# Fitting a minibinder to a sigma-70 region 4 domain protein

How can a binder cover greasy side chains without stranding the charged ones beside them? That is the problem posed by this mostly helical site on an RNA polymerase sigma-70 region 4 domain-containing protein from Bacillales. All structures and binding effects here are computed predictions, not experimental findings.

Target sequence: MNAKEYLSQAFSLDQLINCKLEQVAVLRNHALKVTSVIQSDPVQGSKQRSPMENTLVKLMNLEQEIDADIDRLVALKQELKEFVAEIENPSHKLVLELRYLGGSTWEEVAALMGYDLRWIYRLHSKALKEANQLLERK

Starting binder, 66 residues: NLKKIAERLYTKTENELIDAYAEAKKEVKSEEEKIKIRKELKKSIIKLREKFMAILDKLEKEEKKQ

Each trial alters the best design so far, called the reference. Residues belong to the binder unless marked as the target's.

## Trial 1

Problem: Helix 1's I18 rests against target V74 and Q78, and helix 2's R38 forms a salt bridge with target D71. Do I18V and R38Q cost any binding?

Solution: No, predicted binding holds, and the reference stays. V18 retains target V74 and Q38 hydrogen-bonds to target D71, which may be enough.

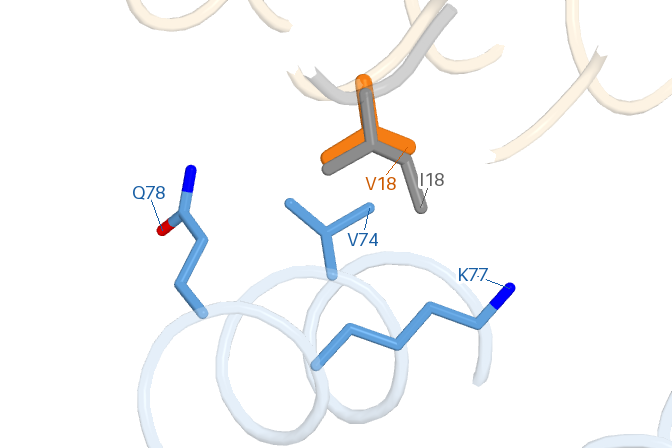
I18V near target V74, K77 and Q78, with old side chains gray, new ones orange and target residues blue. Throughout, dashed lines are the polar contacts of just the one model drawn; the description keeps to bonds found in a majority of the models.

## Trial 2

Problem: R8 pairs with target E108, and I46 touches target I66 and I70. Is the R8Q, I46P version a better binder?

Solution: No, it is predicted to be far poorer, with no reliable placement. Glutamine lacks the charge and proline probably disrupts helix 2; either could be responsible.

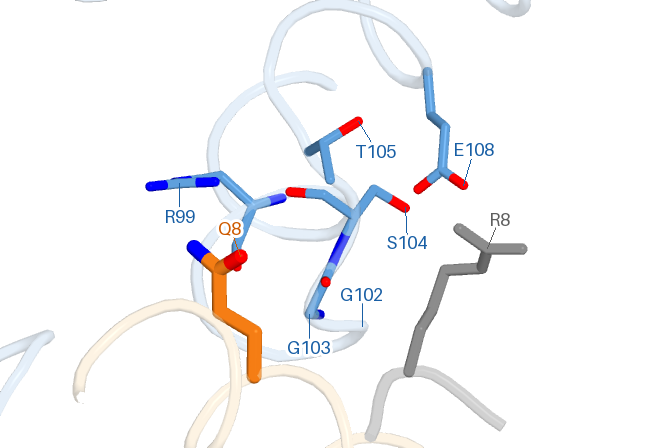
R8Q, overlaid on the earlier pose, near target G103, S104 and E108.

## Trial 3

Problem: K12 has no steady partner, while E50 forms a salt bridge with target R28. What consequence do K12Q and E50L have?

Solution: Predicted binding strengthens, making this the reference. Q12 grazes target G102 and L50 brushes target L21. Such faint contacts do not explain the gain, and neither swap can be credited alone.

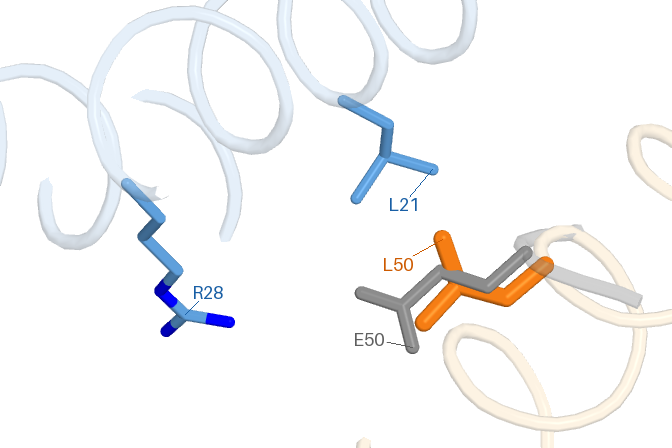
E50L near target L21 and R28.

## Trial 4

Problem: K42 lies against target I70 and forms salt bridges with target D67 and D71. Does K42H cost any binding?

Solution: No, modelled binding holds, and the reference stays. Histidine hydrogen-bonds to both aspartates and still touches target I70, so a full positive charge seems unnecessary.

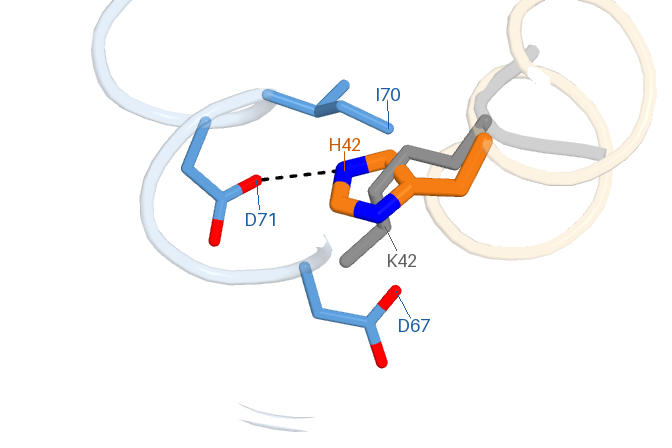
K42H near target D67, I70 and D71.

## Trial 5

Problem: R8 pairs with target E108, and A22 grazes target Q78. R49 bridges to target D14, hydrogen-bonds to target N18 and touches target I17 and L21. Is the R8K, A22V, R49S version better?

Solution: No, the two are predicted to be on par, so the reference stays. K8 keeps the salt bridge, V22 meets target Q78, and S49 retains only target N18. Losing arginine's repulsion with target K77 may offset the lost contacts.

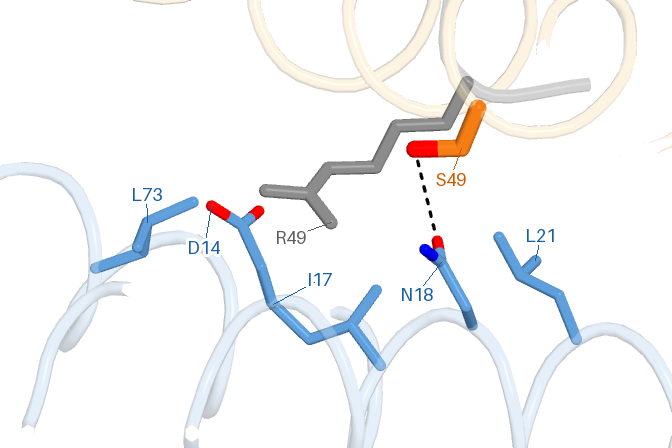
R49S near target D14, I17, N18 and L21.

## Trial 6

Problem: Q12 skims target G102, E14 pairs with target K77 near like-charged target D14, and K42 bridges target D67 and D71. What follows from Q12L, E14S and K42S?

Solution: Predicted binding becomes much weaker, and the model cannot place the binder confidently. Removing salt bridges from both helices at once is a plausible cause.

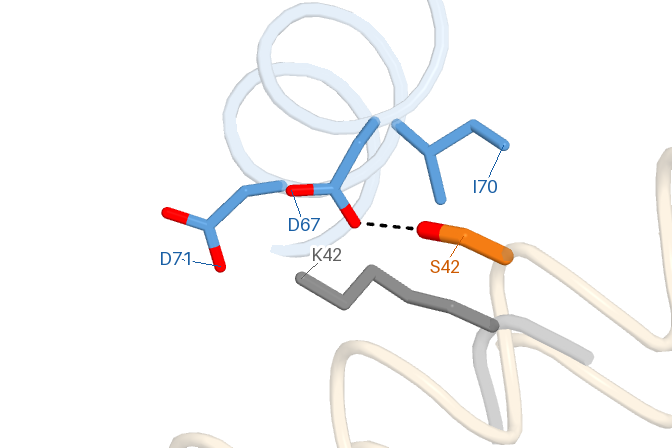
K42S near target D67, I70 and D71.

## Trial 7

Problem: I18 contacts target V74 and Q78, and I45 contacts target I70. Do I18Y and I45V cost any binding?

Solution: Yes, predicted binding drops sharply. Y18 touches target V74 and K77, and V45 still reaches target I70, so the contacts leave the loss unexplained. Tyrosine may be too bulky, or valine too short.

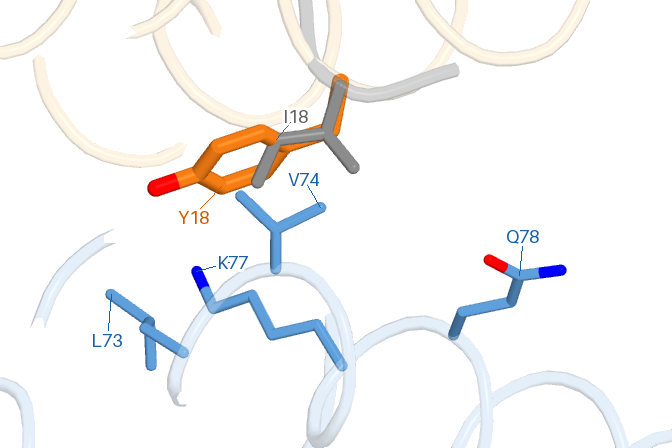
I18Y near target V74, K77 and Q78.

## Trial 8

Problem: I46 touches target I70, R49 engages target D14, I17, N18 and L21, and L50 brushes target L21. Is the I46K, R49Q, L50H version better?

Solution: No, it is predicted to be far poorer, without a dependable binding position. Since a shorter residue at 49 is tolerated in trial 5, lysine's charge against the greasy patch is a likelier, though untested, cause.

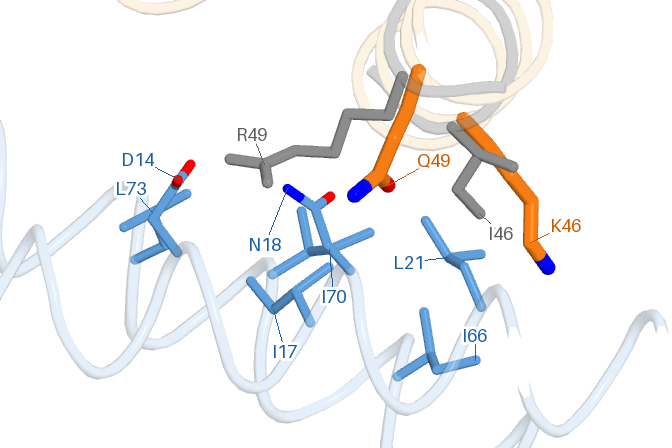
R49Q and I46K, overlaid on the earlier pose, near target D14, N18, I66 and I70.

## Trial 9

Problem: I18 sits against target V74 and Q78, while R38 now only grazes target D71. What consequence do I18A and R38F have?

Solution: Modelled binding weakens greatly, and the arrangement becomes uncertain. Unlike trial 1's valine and glutamine, alanine may leave target V74 uncovered, and phenylalanine cannot hydrogen-bond to the aspartate.

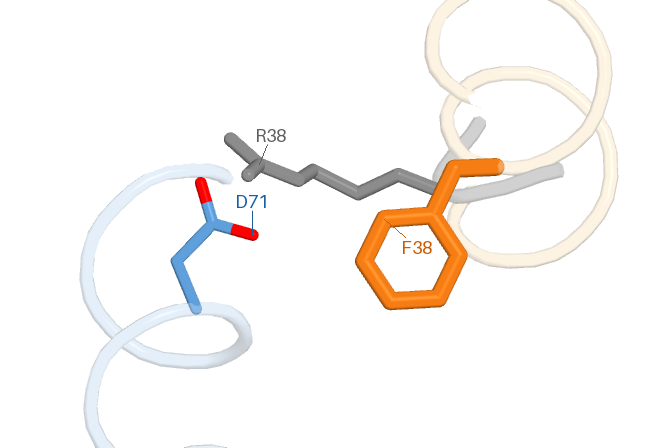
R38F, overlaid on the earlier pose, near target D71.

## Trial 10

Problem: T11, in helix 1, lightly touches target L101, G102 and G103. Does T11I cost any binding?

Solution: No, predicted binding holds, and the reference stays. I11 settles against target G103, and Y10 gains a hydrogen bond to target N18, apparently too little to matter.

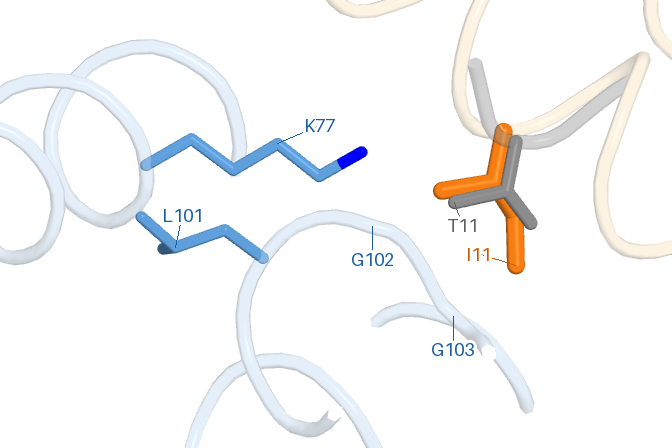
T11I near target L101, G102 and G103.

## Trial 11

Problem: E7, early in helix 1, makes no lasting target contact. Is the E7F version better?

Solution: Yes, it is predicted to bind better and becomes the reference. F7 meets target F11 and G103, while R8 gains target G103 and Y10 bonds to target N18. The ring probably helps by covering exposed nonpolar surface.

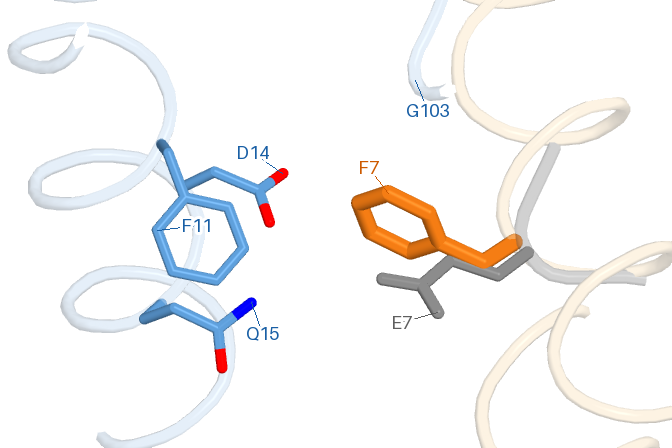
E7F near target F11, D14, Q15 and G103.

## Trial 12

Problem: L41, in helix 2, leans on target V74. What consequence does L41F have?

Solution: Predicted binding weakens. F41 still touches target V74, but I18 loses target K77 and Q78, and K42 loosens against target D71. The larger ring seems to displace its neighbors.

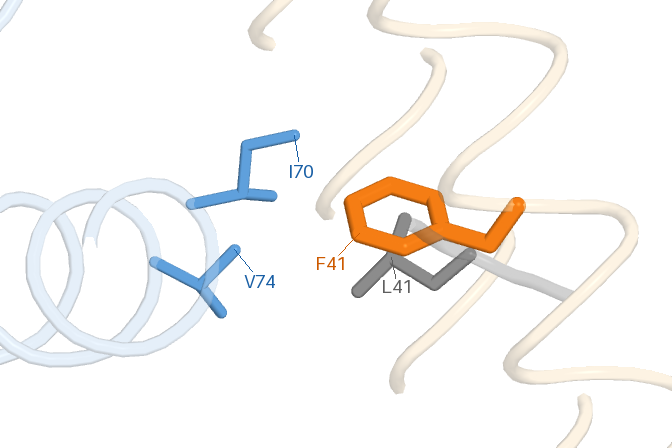
L41F near target I70 and V74.

## Trial 13

Problem: R8 pairs with target E108, T11 lies against target G102 and G103, and M53 covers target L21 and E22. Do R8H, T11P and M53N cost any binding?

Solution: Yes, a great deal of predicted binding is lost. H8 only grazes target L112, P11 skims target G102, and N53 has no steady partner. K4 and F7 also let go, suggesting that proline distorts helix 1, though all three swaps shed contacts.

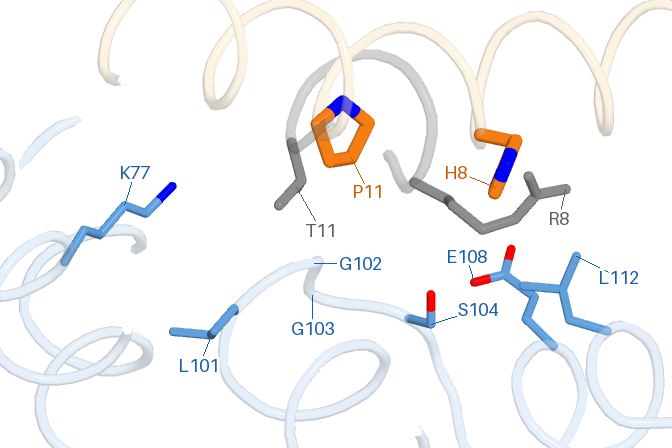
R8H and T11P near target G102, G103, E108 and L112.

## Trial 14

Problem: I45 sits in helix 2 against target I70. Is the I45W version better?

Solution: No, it is predicted to be far poorer. Tryptophan reaches target I17, I70 and L73, but Y10 loses its hydrogen bonds to target D14 and N18. The bulky ring probably wedges the interface out of position.

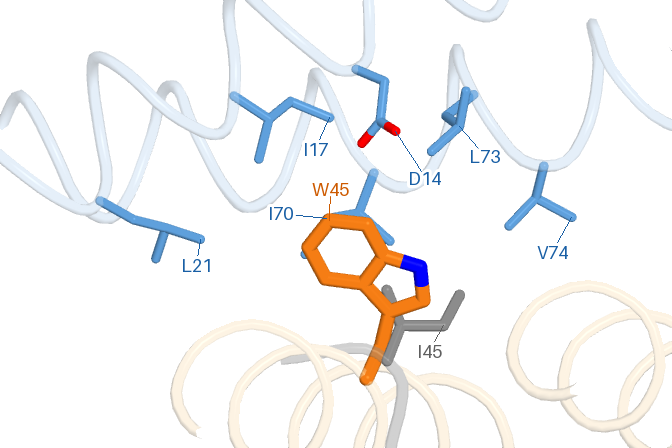
I45W near target I17, I70 and L73.

## Trial 15

Problem: A20 has no steady partner, R49 engages target D14, I17, N18 and L21, and M53 covers target L21 and E22. What follows from A20P, R49S and M53L?

Solution: Computed binding becomes much weaker, and no trustworthy complex emerges. R49S is tolerated in trial 5, so proline within helix 1 is the main suspect, although M53L may contribute.

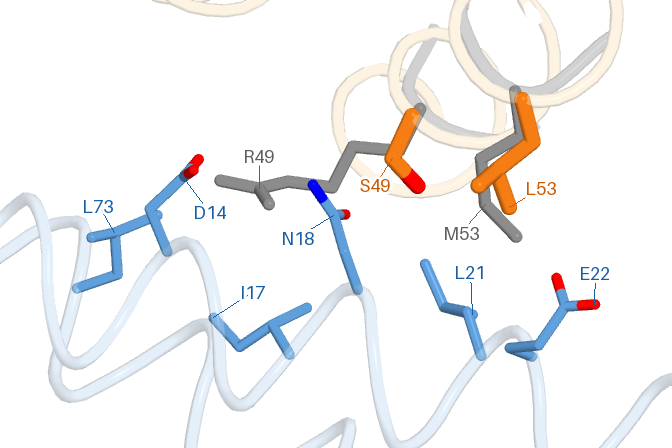
R49S and M53L, overlaid on the earlier pose, near target D14, N18, L21 and E22.

## Trial 16

Problem: T11 touches target G102 and G103, K42 bridges target D67 and D71, and R49 engages target D14, I17, N18 and L21. Do T11I, K42H and R49S cost any binding?

Solution: No, predicted binding improves, giving a new reference. I11 meets target F11 and G102, H42 hydrogen-bonds to both aspartates, and S49 keeps target N18. I46 also gains target L21 and I66. Each swap appears earlier without a gain, so the benefit may depend on their combination or on F7.

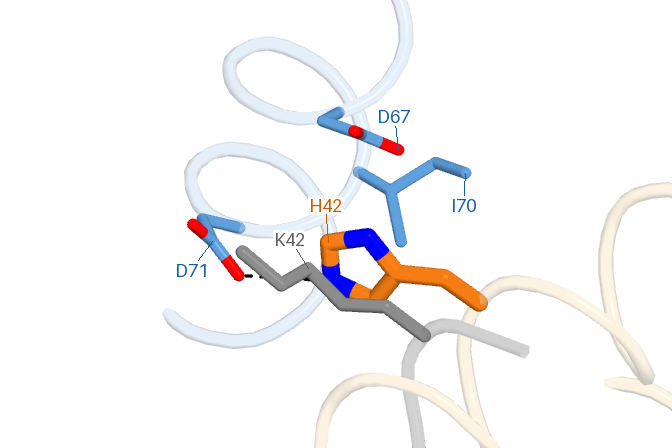
K42H near target D67, I70 and D71.

## What this target wants

The overall best design is that of trial 16, carrying E7F, T11I, K12Q, K42H, R49S and E50L. It is predicted to bind far better than the start.

Final binder: NLKKIAFRLYIQTENELIDAYAEAKKEVKSEEEKIKIRKELHKSIIKLSLKFMAILDKLEKEEKKQ

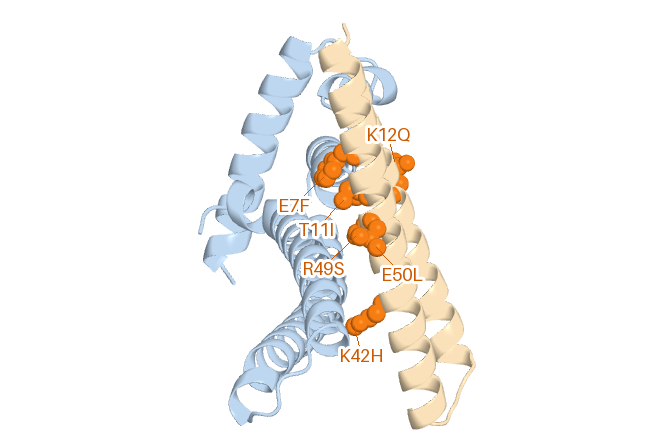
The final complex, with the target pale blue, the binder pale orange and changed side chains as orange spheres.

The predictions favor nonpolar cover of suitable size. F7 and I11 lie over target F11, while medium aliphatic side chains suit the center: I18 and L41 near target V74, I45 and I46 on target I70, and M53 on target L21.

Around these, the favored designs keep polar partners: a positive residue at 8 for target E108, E14 and N15 for target K77, and Y10 for target D14 and N18. Hydrogen-bond donors at 38 and 42 serve target D71 and D67, and a small serine at 49 suffices for target N18.

The predictions disfavor large rings at 41 and 45. With less certainty, because these swaps come in groups, they also argue against helical prolines, alanine or tyrosine at 18, a charge at 46, and removing the polar partners at 14 and 42 together.